# Mutations in a minibinder designed against ribosomal protein L15

The target is 50S ribosomal protein L15 from an Acidobacteriota bacterium.

Target sequence: MPLHRRLPKRGFNNKFRIEYTEVNLDQLDKLSASEIGLKELVDSGLIHSEAERVKVLARGRLSTAKTIQAQAFSQSAVRKIEESGGKAIIVGKE

Starting minibinder sequence: SNYMIERTIRTLKSIKERVMALAAIYNERLKNPNLPKYERKEDDKIGDVLLDIVFYLNVAIEKLQALQ

Folding the sequences together gives this model.
């Protein structure tokens, strides 16, 4: 095996894979804040650090309108957020 | 060399905006109640891919910015 080639077989220990933490709408629905960014996710314990990359997924629903900032969203999550009167905002780490 | 990196960042940001606009088109299509079930599933899949591409474009931009 070439010294510089590191190809994971299942994604474990893959240093080239970009990781994100998945957060679902049912978890976000438990938060009282209507404006949710990385700070709010850390404060709630859903992520450990504002350095994490977050992808929002569509499990559950939102009972109130929320503006949610994250690095990634599933299409279903965007749709459910908008149906609840909220807004999905894709942000980078700039 | 920093000029070339900065120019590449601007290009990636422009491509990102185009991909976001395309994803919005598929999101809007999914609001059509008459969309056939097969097309709905395909449009949802395409939207997911486009939003993932936006994420990777942002990661690429971050990495280039870190070189400056």

All structures and effects on binding described here come from computational prediction, not from laboratory measurement.

(1) If E62Q is introduced into the starting design, the target is predicted to find it a far looser partner. In the binder's second helix, E62 forms a salt bridge with target R53, hydrogen bonds to the backbone of target K93 and rests against that residue. Glutamine has nearly the same shape but no charge, and it keeps only the packing against K93. The loss suggests that this basic patch favors a carboxylate. The starting design remains the template, meaning the best design so far and the one on which the next variant is built.

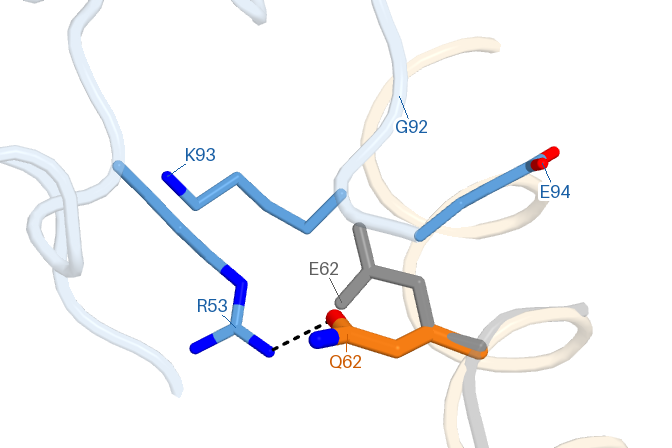
E62Q beside target R53, G92, K93 and E94, with the old side chain in gray, the new one in orange and target residues in blue. Each close-up shows one of several predicted models, with close polar atoms joined by dashes; the description keeps to bonds found in a majority of the models.

(2) The L30F variant shows improved predicted binding to the target. In the binder's first helix, L30 lies against target Q75, whereas the phenylalanine lies against R79 on the same target helix. An aromatic face suits the long, flat-ended side chain of arginine, which may explain the gain. Nearby, binder N27 trades a hydrogen bond to target E82 for one to R79 and settles against Q75, while the backbone of binder A23 gains a hydrogen bond to Q75. L30F is carried into the template.

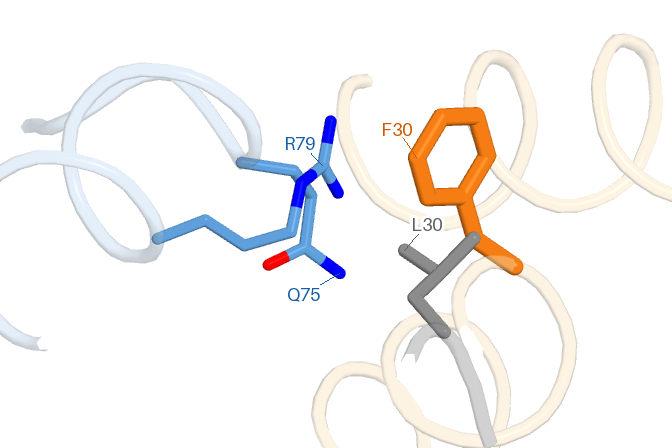
L30F with target Q75 and R79.

(3) With D52Q, predicted affinity improves over the template. D52, in the second helix, forms a salt bridge with K55 on a target strand, and glutamine replaces this with a hydrogen bond to the same lysine. The contacts alone do not explain why giving up a charge pair should help, although the longer side chain may meet the lysine more comfortably. The template now carries L30F/D52Q.

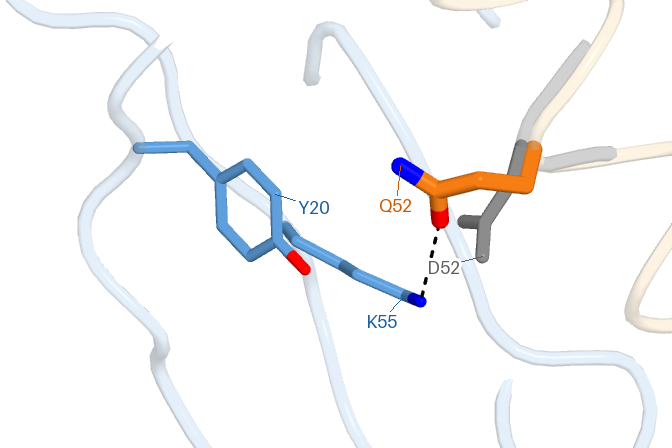
D52Q with target Y20 and K55.

(4) On mutation A23I, predicted binding goes down sharply. Binder A23 hydrogen bonds to target Q75 through its backbone, but isoleucine loses that bond and only grazes Q75. Binder N27 shifts its hydrogen bond from target R79 to Q75, and both N27 and binder K31 stop packing against R79. A new contact between binder M20 and target I90 does not compensate. The bulky, β-branched side chain probably disturbs how the first helix sits on the target, and alanine is kept.

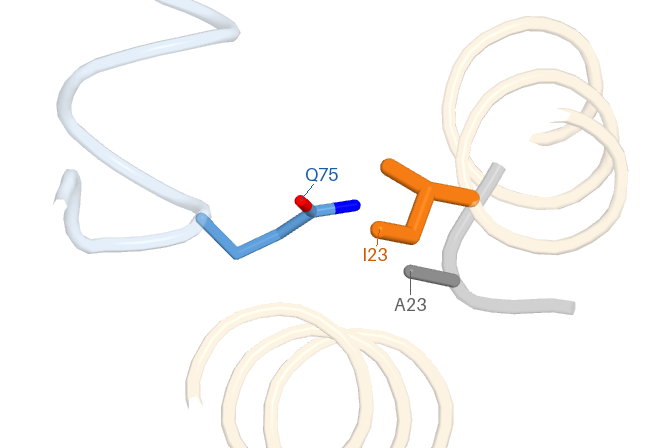
A23I with target Q75.

(5) D48V likely makes a far looser binder than the template, according to the prediction. D48, in the second helix, lies against target Q75 and hydrogen bonds to its backbone. Valine has no side-chain atom able to make that bond, and the variant cannot be placed on the target with confidence. Its contacts are therefore unknown, but loss of a polar anchor is a plausible cause. The template keeps D48.

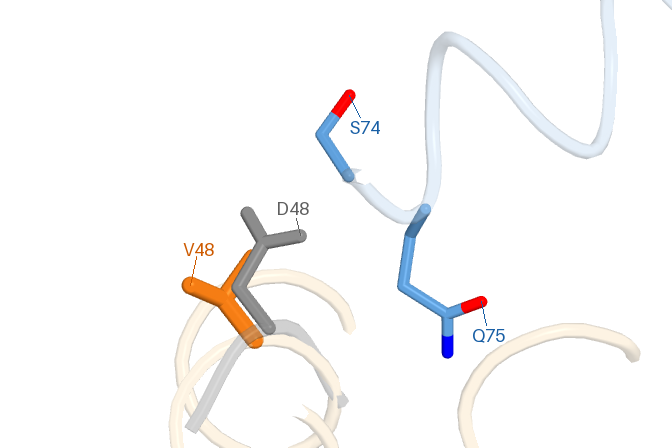
D48V laid onto the template's pose, with target S74 and Q75.

(6) If E62Q is made in the L30F/D52Q template, the target is again expected to hold the binder much more loosely. This time the glutamine hydrogen bonds to target R53 and preserves both the packing on target K93 and the bond to its backbone. Only the salt bridge is missing, which points more directly to the negative charge as the important feature of binder position 62. Glutamate is retained.

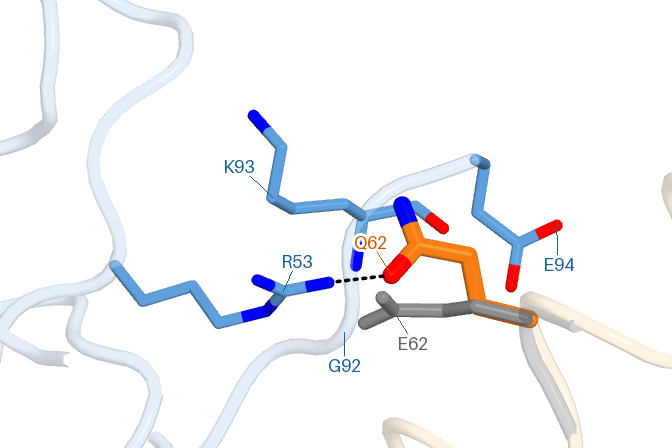
E62Q in the L30F/D52Q background, with target R53, G92, K93 and E94.

(7) The M20W variant shows greatly reduced binding in the model. M20, in the binder's first helix, makes only glancing contact with I90 on a target strand. Tryptophan packs against I90, and binder L51 gains a contact with target S74, so the contacts do not account for the decline. The large, rigid indole may be hard to accommodate here, and the mutation is not carried forward.

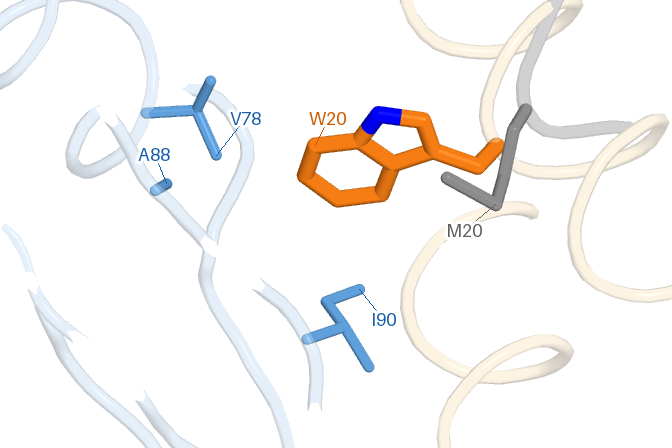
M20W with target V78, A88 and I90.

(8) With G47K, computed affinity falls far below that of the template. G47, in the binder's second helix, only brushes target Q75, and the lysine variant has no reliably predicted binding position. Lysine adds a long side chain where there was none, along with a positive charge near the target helix bearing R79. Crowding or repulsion could be responsible, and this variant cannot distinguish them. Glycine stays.

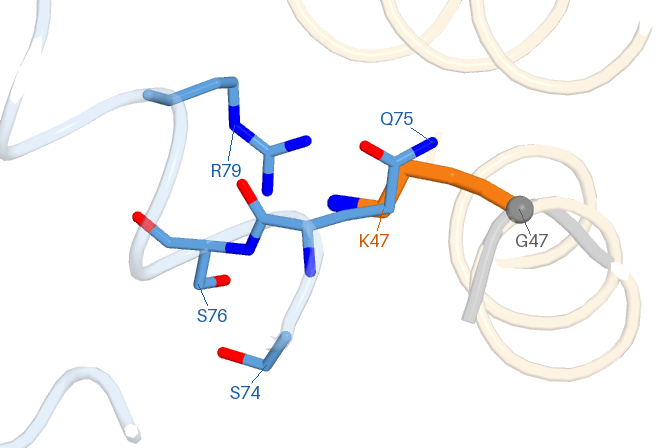
G47K laid onto the template's pose, with target S74, Q75, S76 and R79.

(9) On mutation E62R, predicted binding drops steeply. The glutamate that pairs with target R53 and contacts target K93 becomes a larger residue with the same charge as both, and the model finds no dependable arrangement of the complex. Together with the glutamine variants, this suggests that binder position 62 needs its negative charge, since neither removing nor reversing it is tolerated. The template is unchanged.

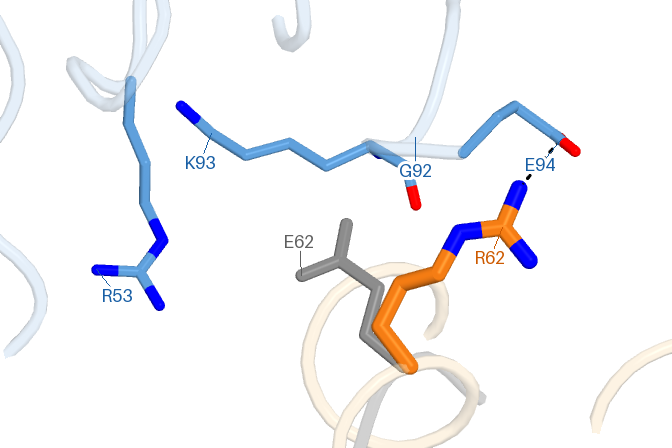
E62R with target R53, G92, K93 and E94.

(10) F30M is expected to make the binder looser than the template. Methionine still lies against target R79, as phenylalanine does, but binder N27 and K31 lose their contacts with that arginine. N27 returns to its hydrogen bond with target E82, and binder D44 gains one to target S76. Because N27 also bonds to E82 when position 30 is leucine, the aromatic ring seems to support the gathering of first-helix residues around R79 better than either nonaromatic side chain. F30 is kept.

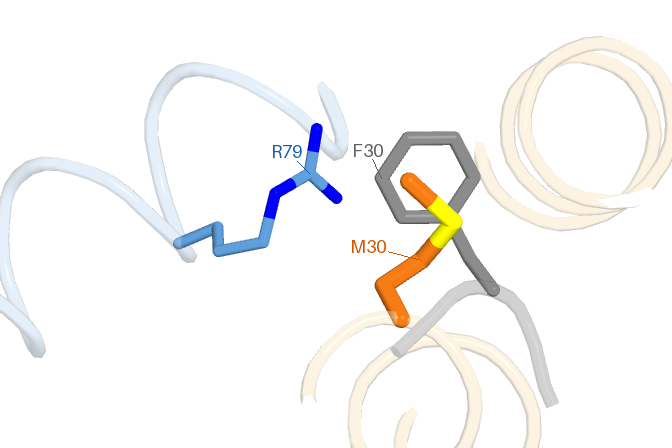
F30M with target R79.

(11) If D48Y is introduced, the target is predicted to find the binder a much weaker partner. Tyrosine replaces the short carboxylate that hydrogen bonds to the backbone of target Q75, and the model cannot settle on how the variant docks. Its hydroxyl can form hydrogen bonds but lies much farther from the helix. Since valine also fares poorly, the site probably favors the short reach and polar tip of aspartate, which stays in the template.

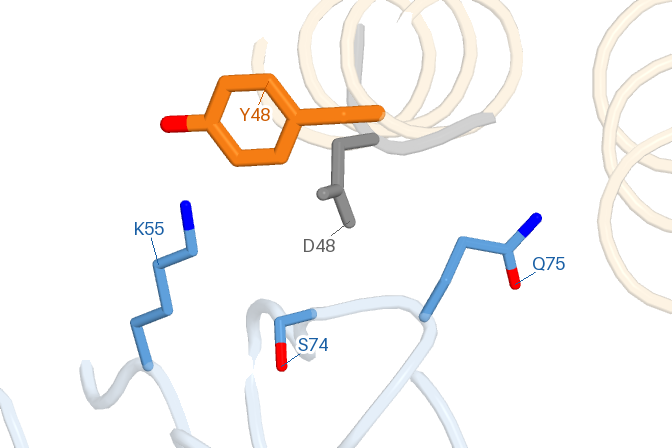
D48Y laid onto the template's pose, with target K55, S74 and Q75.

(12) The D44E variant shows markedly reduced predicted binding. D44, in the binder's second helix, forms a salt bridge with target R79, whereas glutamate, one methylene longer, hydrogen bonds to target S76 instead. Binder N27 leaves R79 for target E82, and binder E28 comes close to the like charge of E82. At target Q75, binder F30 gains packing and binder D48 loses it. The charge at position 44 is unchanged, so side-chain length appears to decide whether the arrangement around R79 holds. Aspartate is retained.

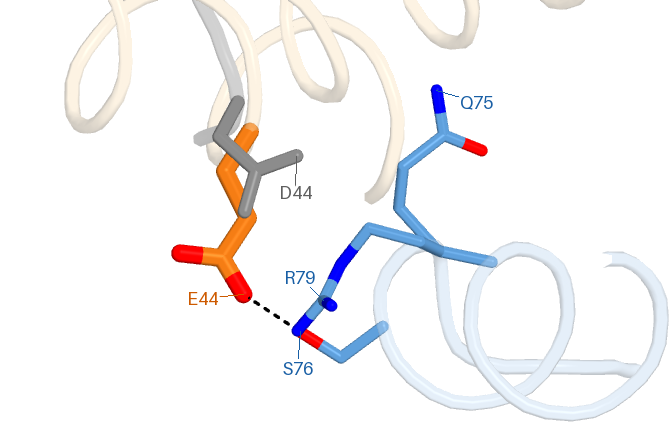
D44E with target Q75, S76 and R79.

(13) With L51A, modelled affinity is greatly diminished relative to the template. L51, in the binder's second helix, packs against target Q75, and the alanine variant yields no trustworthy model of the complex. Alanine suits a helix well, so the likelier cause is the loss of nonpolar bulk that fills the space beside Q75. The template keeps leucine.

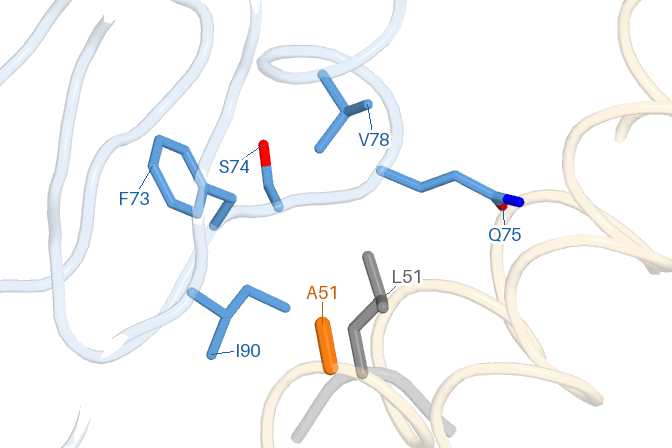
L51A with target F73, S74, Q75, V78 and I90.

(14) On mutation A23T, predicted binding goes down. Threonine preserves the backbone hydrogen bond to target Q75, and binder L51 gains contact with target S74. However, binder N27 no longer packs against target R79, nor binder D48 against Q75. The penalty is milder than with isoleucine, which fits a tight site where β-branched side chains cost more as they grow. A23 remains.

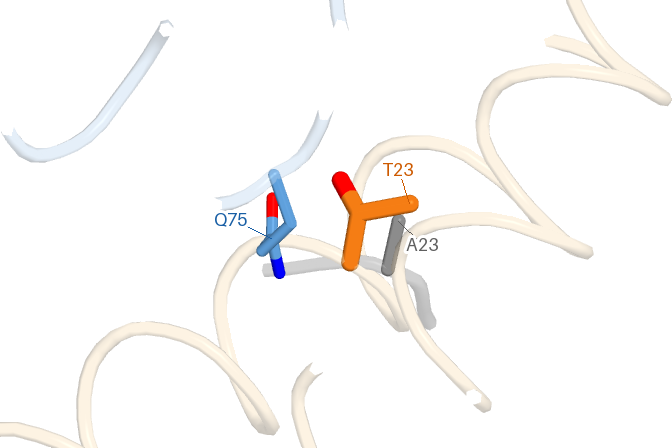
A23T with target Q75.

(15) L51P is predicted to leave the binder far looser than the template. The leucine that rests on target Q75 is lost, and the position of the variant on the target is uncertain. Like alanine, proline lacks the reach of leucine. It also cannot donate a backbone hydrogen bond and may bend the second helix, which carries much of the interface. The mutation is not adopted.

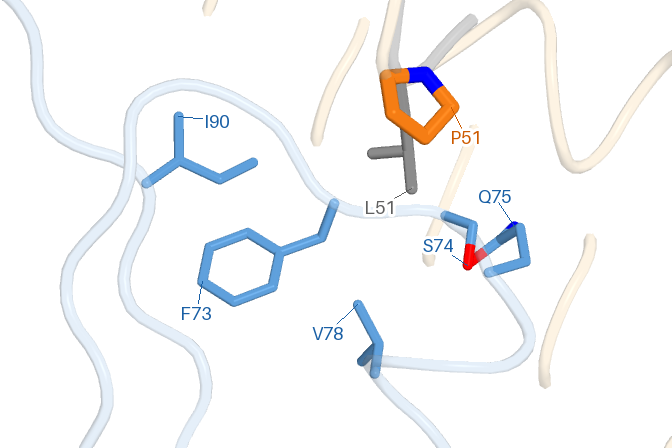
L51P laid onto the template's pose, with target F73, S74, Q75, V78 and I90.

(16) If F55Y is introduced, the target is expected to bind the design far more weakly. F55, in the binder's second helix, nestles among target I18, Y20, R53, Q71 and A72. Tyrosine keeps all of these contacts and adds a hydrogen bond to the backbone of target E19, so the contacts leave the result unexplained. One possibility is that partly burying the hydroxyl costs more than the new bond returns. Phenylalanine is kept.

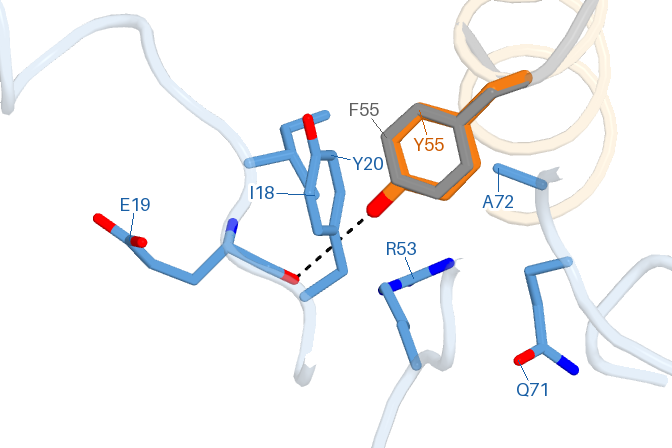
F55Y with target I18, E19, Y20, R53, Q71 and A72.

The best design overall is L30F/D52Q. It is predicted to bind far better than the starting design, and its interface is modelled with confidence.

Final sequence: SNYMIERTIRTLKSIKERVMALAAIYNERFKNPNLPKYERKEDDKIGDVLLQIVFYLNVAIEKLQALQ

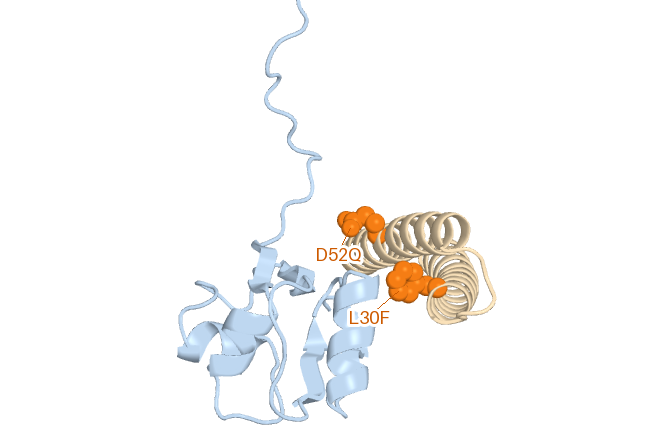
The final complex, with the target in pale blue, the binder in pale orange and the side chains that differ from the start as orange spheres.

Against this target, the predictions favor a binder that fits closely around the helix bearing Q75 and R79. At target R79, they favor an aromatic ring at binder position 30 and a short carboxylate at 44, with binder N27 and K31 in support. At target Q75, they favor aspartate at binder position 48 to bond to the backbone, leucine at 51 for packing, and small residues at 23 and 47.

Along the rest of the binder's second helix, the predictions favor neutral glutamine at 52 facing target K55, phenylalanine at 55 in the site around target I18 and Y20, and a negative charge at 62 beside target R53 and K93. Binder V54, Y56, N58 and V59 also pack against the target, but their preferences are untested.

The changes to avoid, on these predictions, are removing or reversing the charge at binder position 62, lengthening the acid at 44, putting valine or tyrosine at 48, and shortening or kinking 51. Also disfavored are methionine at 30, β-branching at 23, lysine at 47, tryptophan at 20 and tyrosine at 55. The last two show that an added contact need not improve predicted binding.